Editing a nanobody against ribosomal protein bS6

The target is small ribosomal subunit protein bS6 from Candidatus Roizmanbacteria: MNIYELVFITKDGDIALLKNTEKIISSFEGKVTSQEDLGMKQFAYKIKGLTQGSYHVWKIQLMQNKIKELKNKFNLEEQIIRYLLLKNED

The starting nanobody, numbered sequentially rather than by an antibody scheme, is: QVQLVESGGGLVQPGGSLRLSCAASRSNSLIYKMGWYRQAPGKERESVASHDLFGGTNYADSVKGRFTISRDNAKNTVYLQMNSLKPEDTAVYYCTTGDLDLGEESWGQGTQVTVSS

Predicted complex (target, then binder):
């Protein structure tokens, strides 16, 4: 199990979407260890027609061999505007 | 694809200072995190410092109080001010970025820092 930082952007602070994101992570035997919501931030340019989005920074535990599957699932989530998964080295 | 250009490495005596810089070659508006890893001979790469888009910083315990990371968003450039350098700081230093538009991490070619008398 490695620790990752998941940064993702949604249109707003939709609680149902955040809970669904937790479910996706759990479905690959991952665990969300912290959740930080940075609120609405302006973009430097329009993304999917939006000028701003809600930024979320989570710490998650996940097996390295599940990363590709998790990314594939996130790529199908239309309500996740952008995401980035960074490996944390302790 | 983002290209990263590191500079500022070199040979310095213990107690000395160096300033590393890393510029992203293109303006990507969603470069979330910029930072530095280092790798000494025979050792694993380790995180040194990082600076996120919103001003958050993180430092390895071994460099806290001696190294300072800063970021110039207008230039898409990150700096690492390294003071009170020690022989154990000798390593190749790699600039890294986390890019939300690419959904991936990018790495520079590295710059050598050698701390020796």
């Amino acid at each position: 199990m490695n620790i990752y930082e998941l940064v993702f952007i949604t249109k707003d602070g939709d609680i149902a979407l955040l809970k669904n994101t937790e479910k996706i992570i759990s479905s690959f035997e991952g665990k969300v260890t912290s959740q930080e919501d940075l609120g609405m931030k302006q973009f430097a340019y329009k993304i999917k027609g939006l000028t701003q989005g809600s930024y979320h920074v989570w710490k998650i535990q996940l097996m390295q061999n599940k990363i590709k599957e998790l990314k594939n699932k996130f790529n199908l989530e239309e309500q996740i505007i952008r995401y980035l998964l960074l490996k944390n080295e302790d | 694809q983002v290209q990263l250009v590191e500079s500022g490495g070199g040979l310095v005596q213990p107690g000395g200072s160096l300033r590393l810089s890393c510029a992203a070659s293109r303006s990507n508006s969603l470069i979330y995190k910029m930072g530095w890893y280092r790798q000494a001979p025979g050792k694993e790469r380790e995180s040194v410092a990082s600076h996120d888009l919103f001003g958050g910083t993180n430092y390895a315990d071994s460099v806290k109080g001696r190294f300072t990371i800063s970021r110039d968003n207008a230039k898409n450039t990150v700096y690492l001010q390294m003071n009170s350098l020690k022989p154990e700081d000798t390593a190749v230093y790699y600039c890294t970025t986390g890019d939300l538009d690419l959904g991936e991490e990018s790495w520079g070619q590295g710059t050598q820092v050698t701390v020796s008398s």

All structures and outcomes here are computed predictions, and none has been checked by experiment.

1. The first mutant changes Asn58 to Arg in the nanobody's CDR2, where the asparagine has no lasting contact with the target. It scores above the starting design and becomes the baseline. Arg58 forms salt bridges with the target's Glu89 and Asp90, and binder Ser47 and Ser50 also engage Glu89, though binder Leu30 loses target Ile47. A long, positive side chain probably suits this acidic tail.

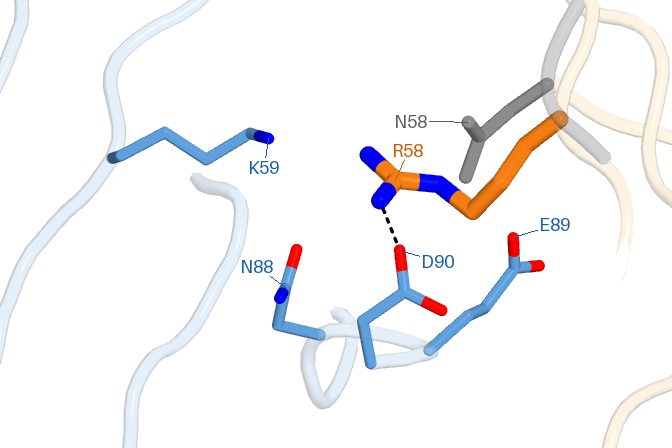
Asn58 to Arg near target Glu89 and Asp90, with the old side chain gray, the new one orange and target residues blue. Only one of the repeated predictions is pictured each time, with dashes for its possible hydrogen bonds; the text follows the consensus of the predictions, so the two can differ.

2. Next come Asn28 to Val in CDR1 and Phe54 to Ile in CDR2. Asn28 rests against target Tyr45, and Phe54 against target Leu38, Lys41 and Tyr55. The pair is predicted to be very harmful. Val28 holds no contact, Ile54 shifts to target Glu36, Leu38 and Val57, and binder Lys33 loses its salt bridge to target Glu5. The binder seems to sit differently, and either edit could be responsible.

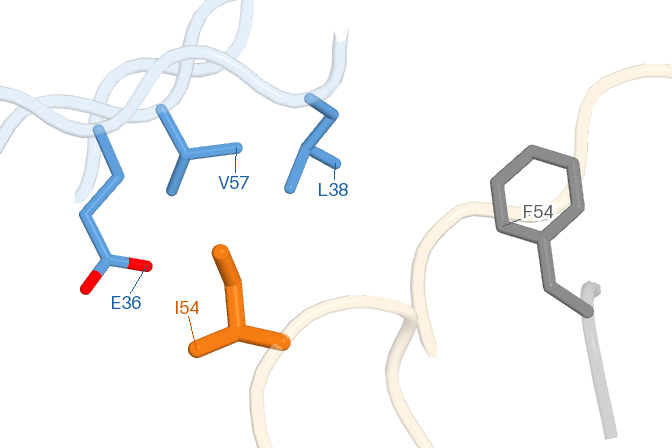
Phe54 to Ile, overlaid, with target Glu36, Leu38 and Val57.

3. This mutant combines Ser29 to Val in CDR1 with Asp99 to Tyr in CDR3. The old residues only graze target Tyr45 and Leu84, respectively. It scores far below the baseline, and the model cannot place it reliably. Such faint contacts do not explain the drop.

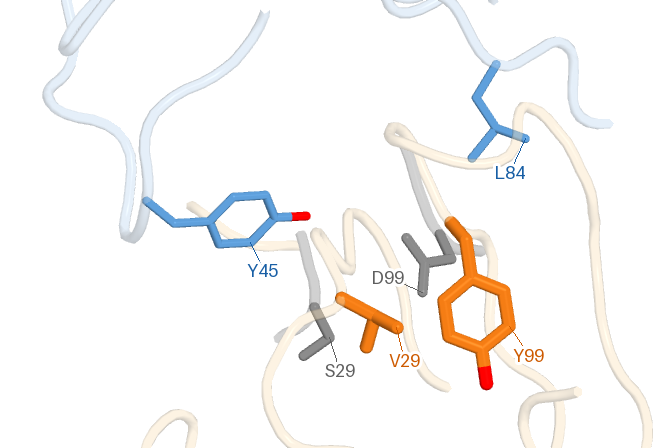
Ser29 to Val and Asp99 to Tyr, with target Tyr45 and Leu84.

4. Phe54 to Thr replaces the ring lying against target Leu38, Lys41 and Tyr55, while Asp99 to Glu lengthens the acid near target Leu84. The combination is computed to be strongly unfavorable, with no dependable binding arrangement. Threonine may cover too little of that largely nonpolar patch, but its effect cannot be separated from that of Glu99.

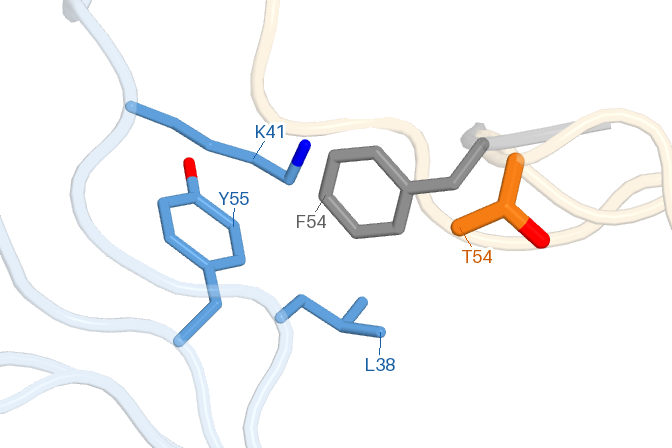
Phe54 to Thr, with target Leu38, Lys41 and Tyr55.

5. Asp99 to Glu now comes with Leu53 to Phe in CDR2. Asp99 brushes target Leu84, and Leu53 brushes target Tyr55. By the model, this mutant is much less likely to bind, and its placement is uncertain. Glu99 is shared with the previous mutant, which makes it a suspect without clearing Phe53.

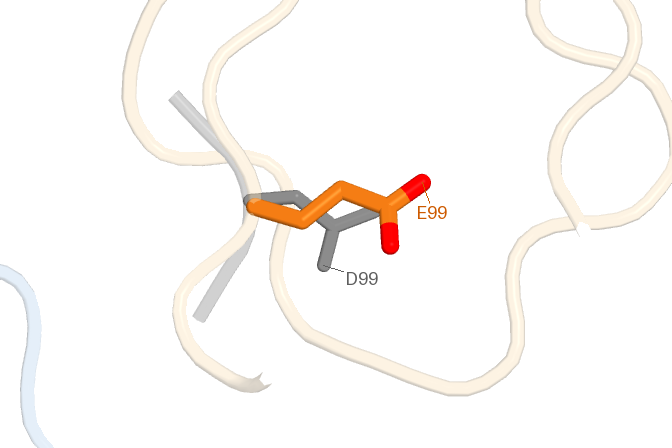
Asp99 to Glu, with no target residue near enough to show.

6. Here the edits are Leu53 to Met and Asp101 to Thr. Leu53 skims target Tyr55, while Asp101, in CDR3, hydrogen-bonds to target Tyr45 and forms a salt bridge with Arg82. The mutant scores above the baseline, and both edits are kept. Met53 settles against Tyr55, whereas Thr101 retains only a faint touch on Arg82. Binder Tyr32 also gains target Leu86, and binder Arg58 bonds to the backbone of target Glu89. Flexible methionine may fit the ring better, though neither edit is tested alone.

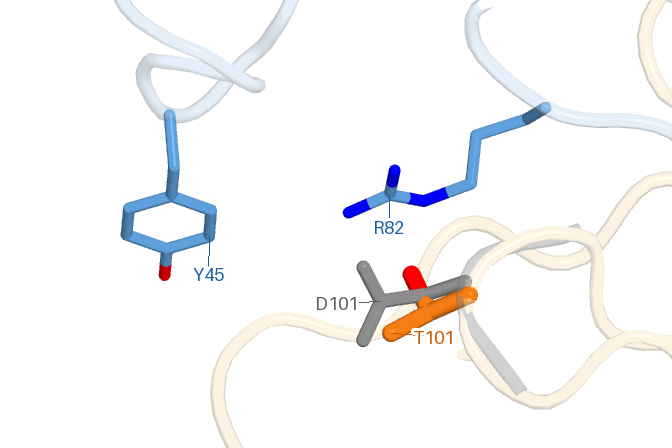
Asp101 to Thr, with target Tyr45 and Arg82.

7. In CDR1, Ser29 to Arg joins Leu30 to Asn. Ser29 now has no regular target partner, and Leu30 lightly touches target Ile9, Ile47 and Tyr55. Together they are predicted to be very harmful, leaving no trustworthy complex. The bulk or charge of arginine might disturb the loop, but the contacts offer no explanation.

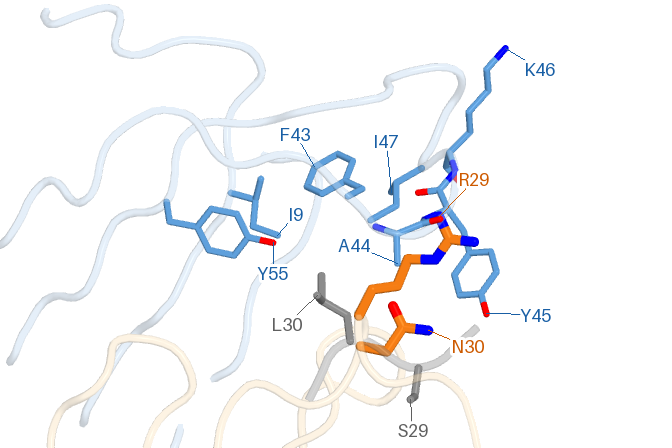
Ser29 to Arg and Leu30 to Asn, overlaid, near target Ile9, Tyr45, Ile47 and Tyr55.

8. Tyr32 to Phe removes a CDR1 hydroxyl. The tyrosine hydrogen-bonds to target Glu5 and lies against Val7, Val57, Leu84 and Leu86. This mutant scores below the baseline. Phe32 contacts target Val7, Leu38 and Val57 but cannot make the hydrogen bond, and binder Lys33 loses target Leu86 and Glu89. The hydroxyl probably anchors the ring in a position that also suits its neighbor.

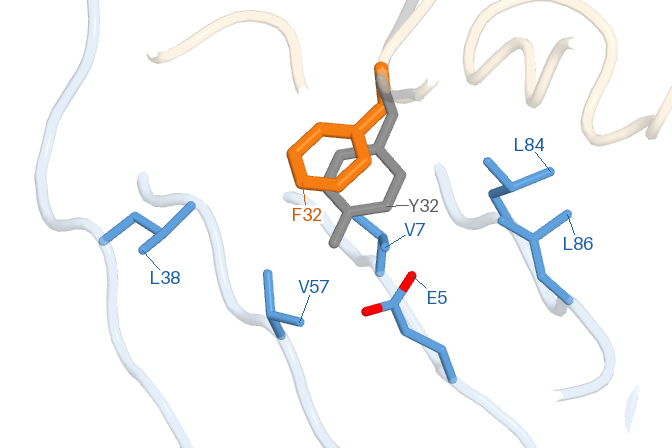
Tyr32 to Phe among target Glu5, Val7, Leu38, Val57, Leu84 and Leu86.

9. Leu30 to Asn is tried alone, replacing the light contact with target Ile9, Ile47 and Tyr55. The edit is predicted to be harmless, scoring about level with the baseline, and is not kept. Asn30 hydrogen-bonds to the backbone of target Ala44 and Tyr45 and leans on Ile47, while binder Lys33 loses target Leu86. Gains and losses may cancel. This also points to Arg29 as the likelier problem in mutant 7.

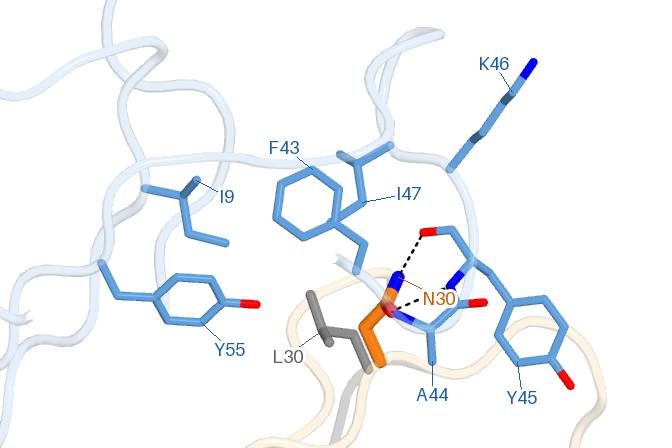
Leu30 to Asn, with target Ala44, Tyr45 and Ile47.

10. Leu30 to Glu is paired with Asp99 to Gly, altering the loose contacts with target Ile9, Ile47 and Tyr55 and with target Leu84, respectively. The result is computed to be strongly unfavorable, and no convincing complex emerges. A charge beside isoleucines could be costly, as could a floppier CDR3.

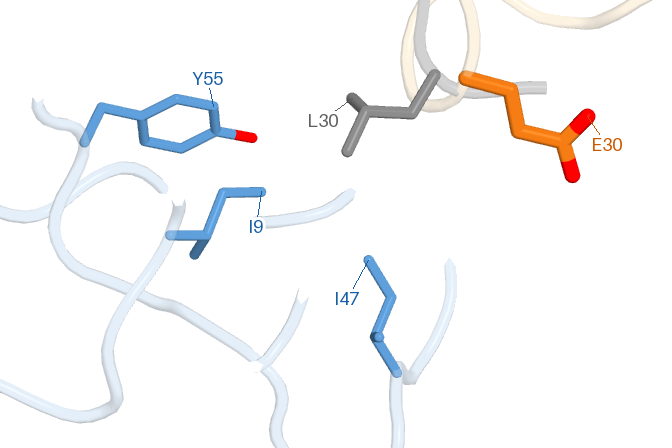
Leu30 to Glu, overlaid, with target Ile9, Ile47 and Tyr55.

11. Ser50 to His enlarges a CDR2 residue that hydrogen-bonds to target Glu89. The mutant is less likely to bind, by the model. His50 finds no stable partner, and binder Lys33, Ser47 and Arg58 each lose an interaction with Glu89. The ring probably crowds the spot where that glutamate sits.

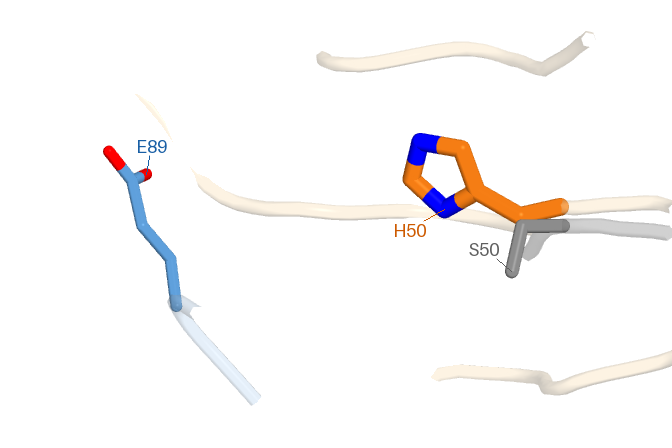
Ser50 to His beside target Glu89.

12. Tyr32 to Phe returns with Leu100 to Ile in CDR3. Tyr32 bonds to target Glu5 amid nonpolar strand residues, and Leu100 lies against target Val7, Arg82, Tyr83 and Leu84. The pair scores far below the baseline and cannot be positioned with confidence. Phe32 alone costs less, so isoleucine, which branches nearer the backbone, likely adds a poor fit.

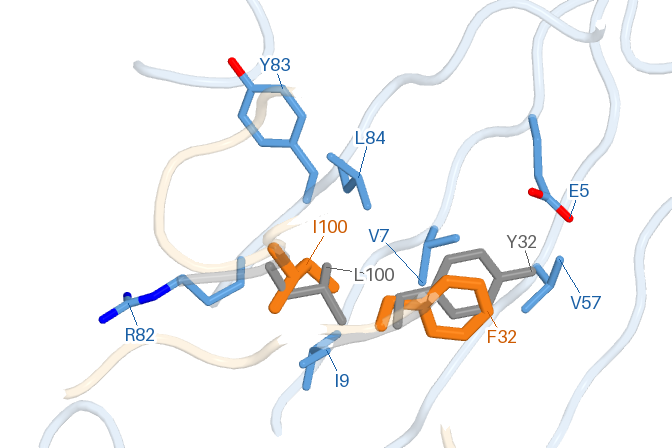
Leu100 to Ile and Tyr32 to Phe, with target Glu5, Val7, Arg82 and Leu84.

13. This mutant carries Arg58 to Tyr and Gly103 to Leu. Arg58 holds target Glu89 and Asp90, while Gly103, in CDR3, skims target Tyr83 and Leu84. The edits are predicted to be very harmful, with no clear docking position. Losing the positive charge is a plausible cause given mutant 1, though leucine may also crowd the loop.

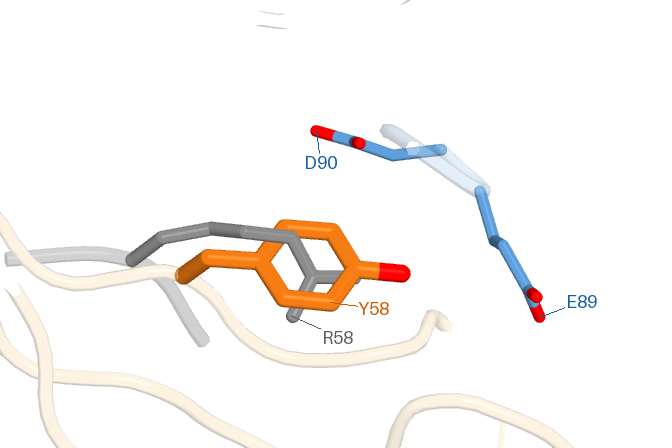
Arg58 to Tyr, with target Glu89 and Asp90.

14. Lys33 to Tyr replaces a CDR1 residue that forms salt bridges with target Glu5 and Glu89 and touches Leu86. This single edit makes binding much less likely, by the model, and leaves the complex poorly defined. A neutral, bulky ring presumably cannot stand in for a positive charge between the acids.

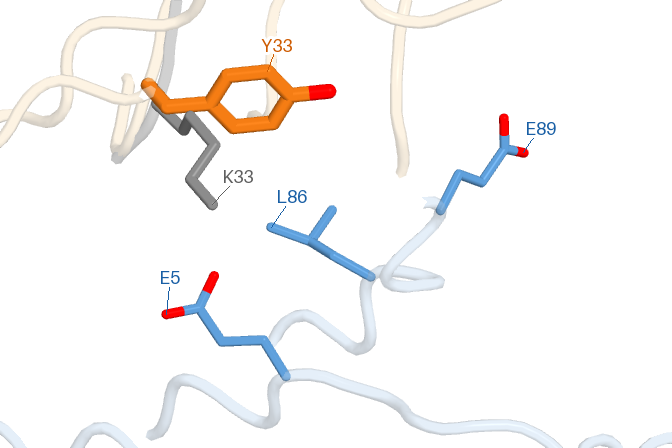
Lys33 to Tyr, with target Glu5, Leu86 and Glu89.

15. Asn28 to Tyr and Phe54 to Tyr alter the residues resting on target Tyr45 and on target Leu38, Lys41 and Tyr55, respectively. The mutant scores far below the baseline, without a reliable fit. Position 54 gains only a hydroxyl and position 28 a whole ring, but the contacts do not reveal which matters.

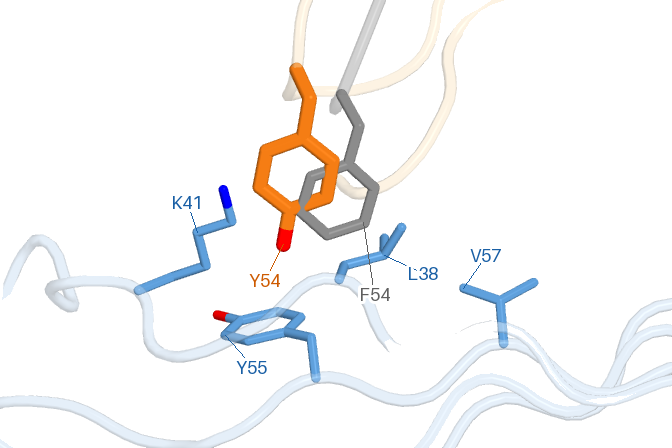
Phe54 to Tyr, with target Leu38, Lys41, Tyr55 and Val57.

16. Leu30 to Asn is combined with Gly98 to Ala in CDR3. Leu30 grazes target Ile9, Ile47 and Tyr55, and Gly98 grazes target Leu84 and Leu86. The pair is computed to be favorable and becomes the baseline. Asn30 again bonds to the backbone of target Ala44 and Tyr45, and Ala98 nestles against both leucines. Binder Leu100 shifts toward target Ile9 and Tyr55, and the backbone of binder Thr101 bonds to target Arg82. Since Asn30 alone is neutral, the gain likely comes from alanine's methyl filling a small gap, perhaps with Asn30's help.

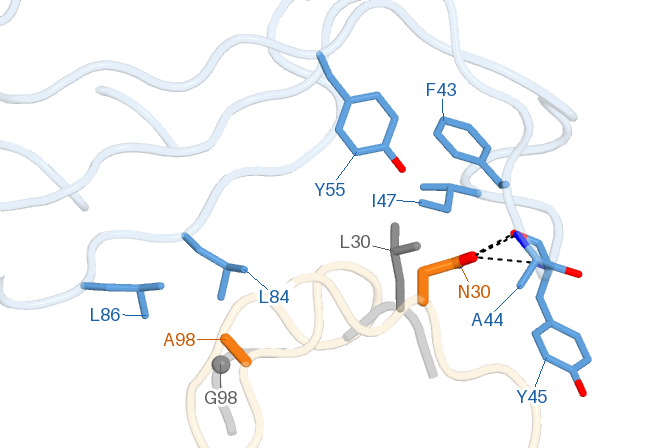
Leu30 to Asn and Gly98 to Ala, with target Ala44, Tyr45, Ile47, Leu84 and Leu86.

17. Ser29 to Thr accompanies Asn30 to Asp. Ser29 brushes target Ala44 and Tyr45, whose backbone Asn30 hydrogen-bonds. The mutant scores below the baseline. Thr29 only skims Tyr45, Asp30 bonds to target Tyr55 instead, and binder Ala98 loses target Leu84. Aspartate lacks asparagine's hydrogen-bond donor, which may explain the lost backbone bonds, though Thr29 could contribute.

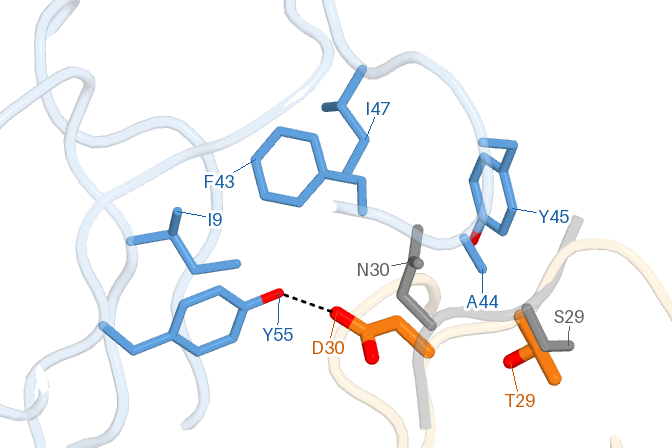
Asn30 to Asp and Ser29 to Thr, with target Ala44, Tyr45, Ile47 and Tyr55.

The best design is mutant 16, which carries Leu30 to Asn, Leu53 to Met, Asn58 to Arg, Gly98 to Ala and Asp101 to Thr. It scores far above the start, with a confidently predicted interface: QVQLVESGGGLVQPGGSLRLSCAASRSNSNIYKMGWYRQAPGKERESVASHDMFGGTRYADSVKGRFTISRDNAKNTVYLQMNSLKPEDTAVYYCTTADLTLGEESWGQGTQVTVSS

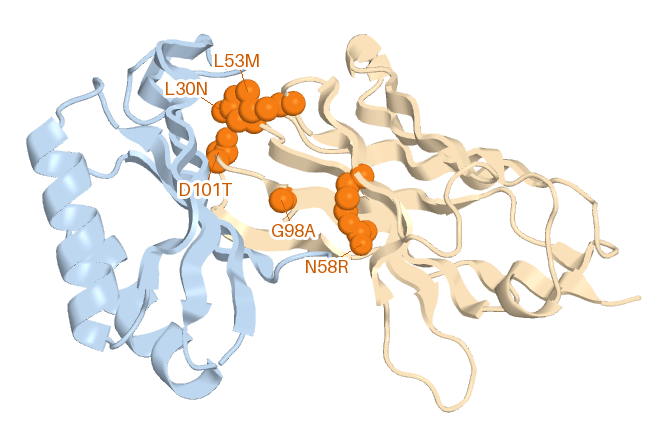
The final complex, with the target pale blue, the binder pale orange and the changed side chains as orange spheres.

The predictions favor a binder that meets this target's acids with positive charges and hydroxyls: Lys33 between target Glu5 and Glu89, Arg58 at Glu89 and Asp90, Tyr32 bonding to Glu5, and a small Ser50 beside Glu89. On the target's strands they favor close nonpolar fits, with binder Ala98 against Leu84 and Leu86, Leu100 against Ile9, Tyr55 and Leu84, and Met53 and Phe54 around Tyr55. Binder Asn30 suits the target's loop backbone at Ala44 and Tyr45, though it brings no gain alone.

The predictions argue against rings replacing binder Lys33 or Ser50, and against removing the Tyr32 hydroxyl. Changes to binder Asn28, Ser29, Phe54, Asp99, Leu100 and Gly103, and acids at position 30, also fare badly, but they appear only in paired edits, so those warnings are less certain.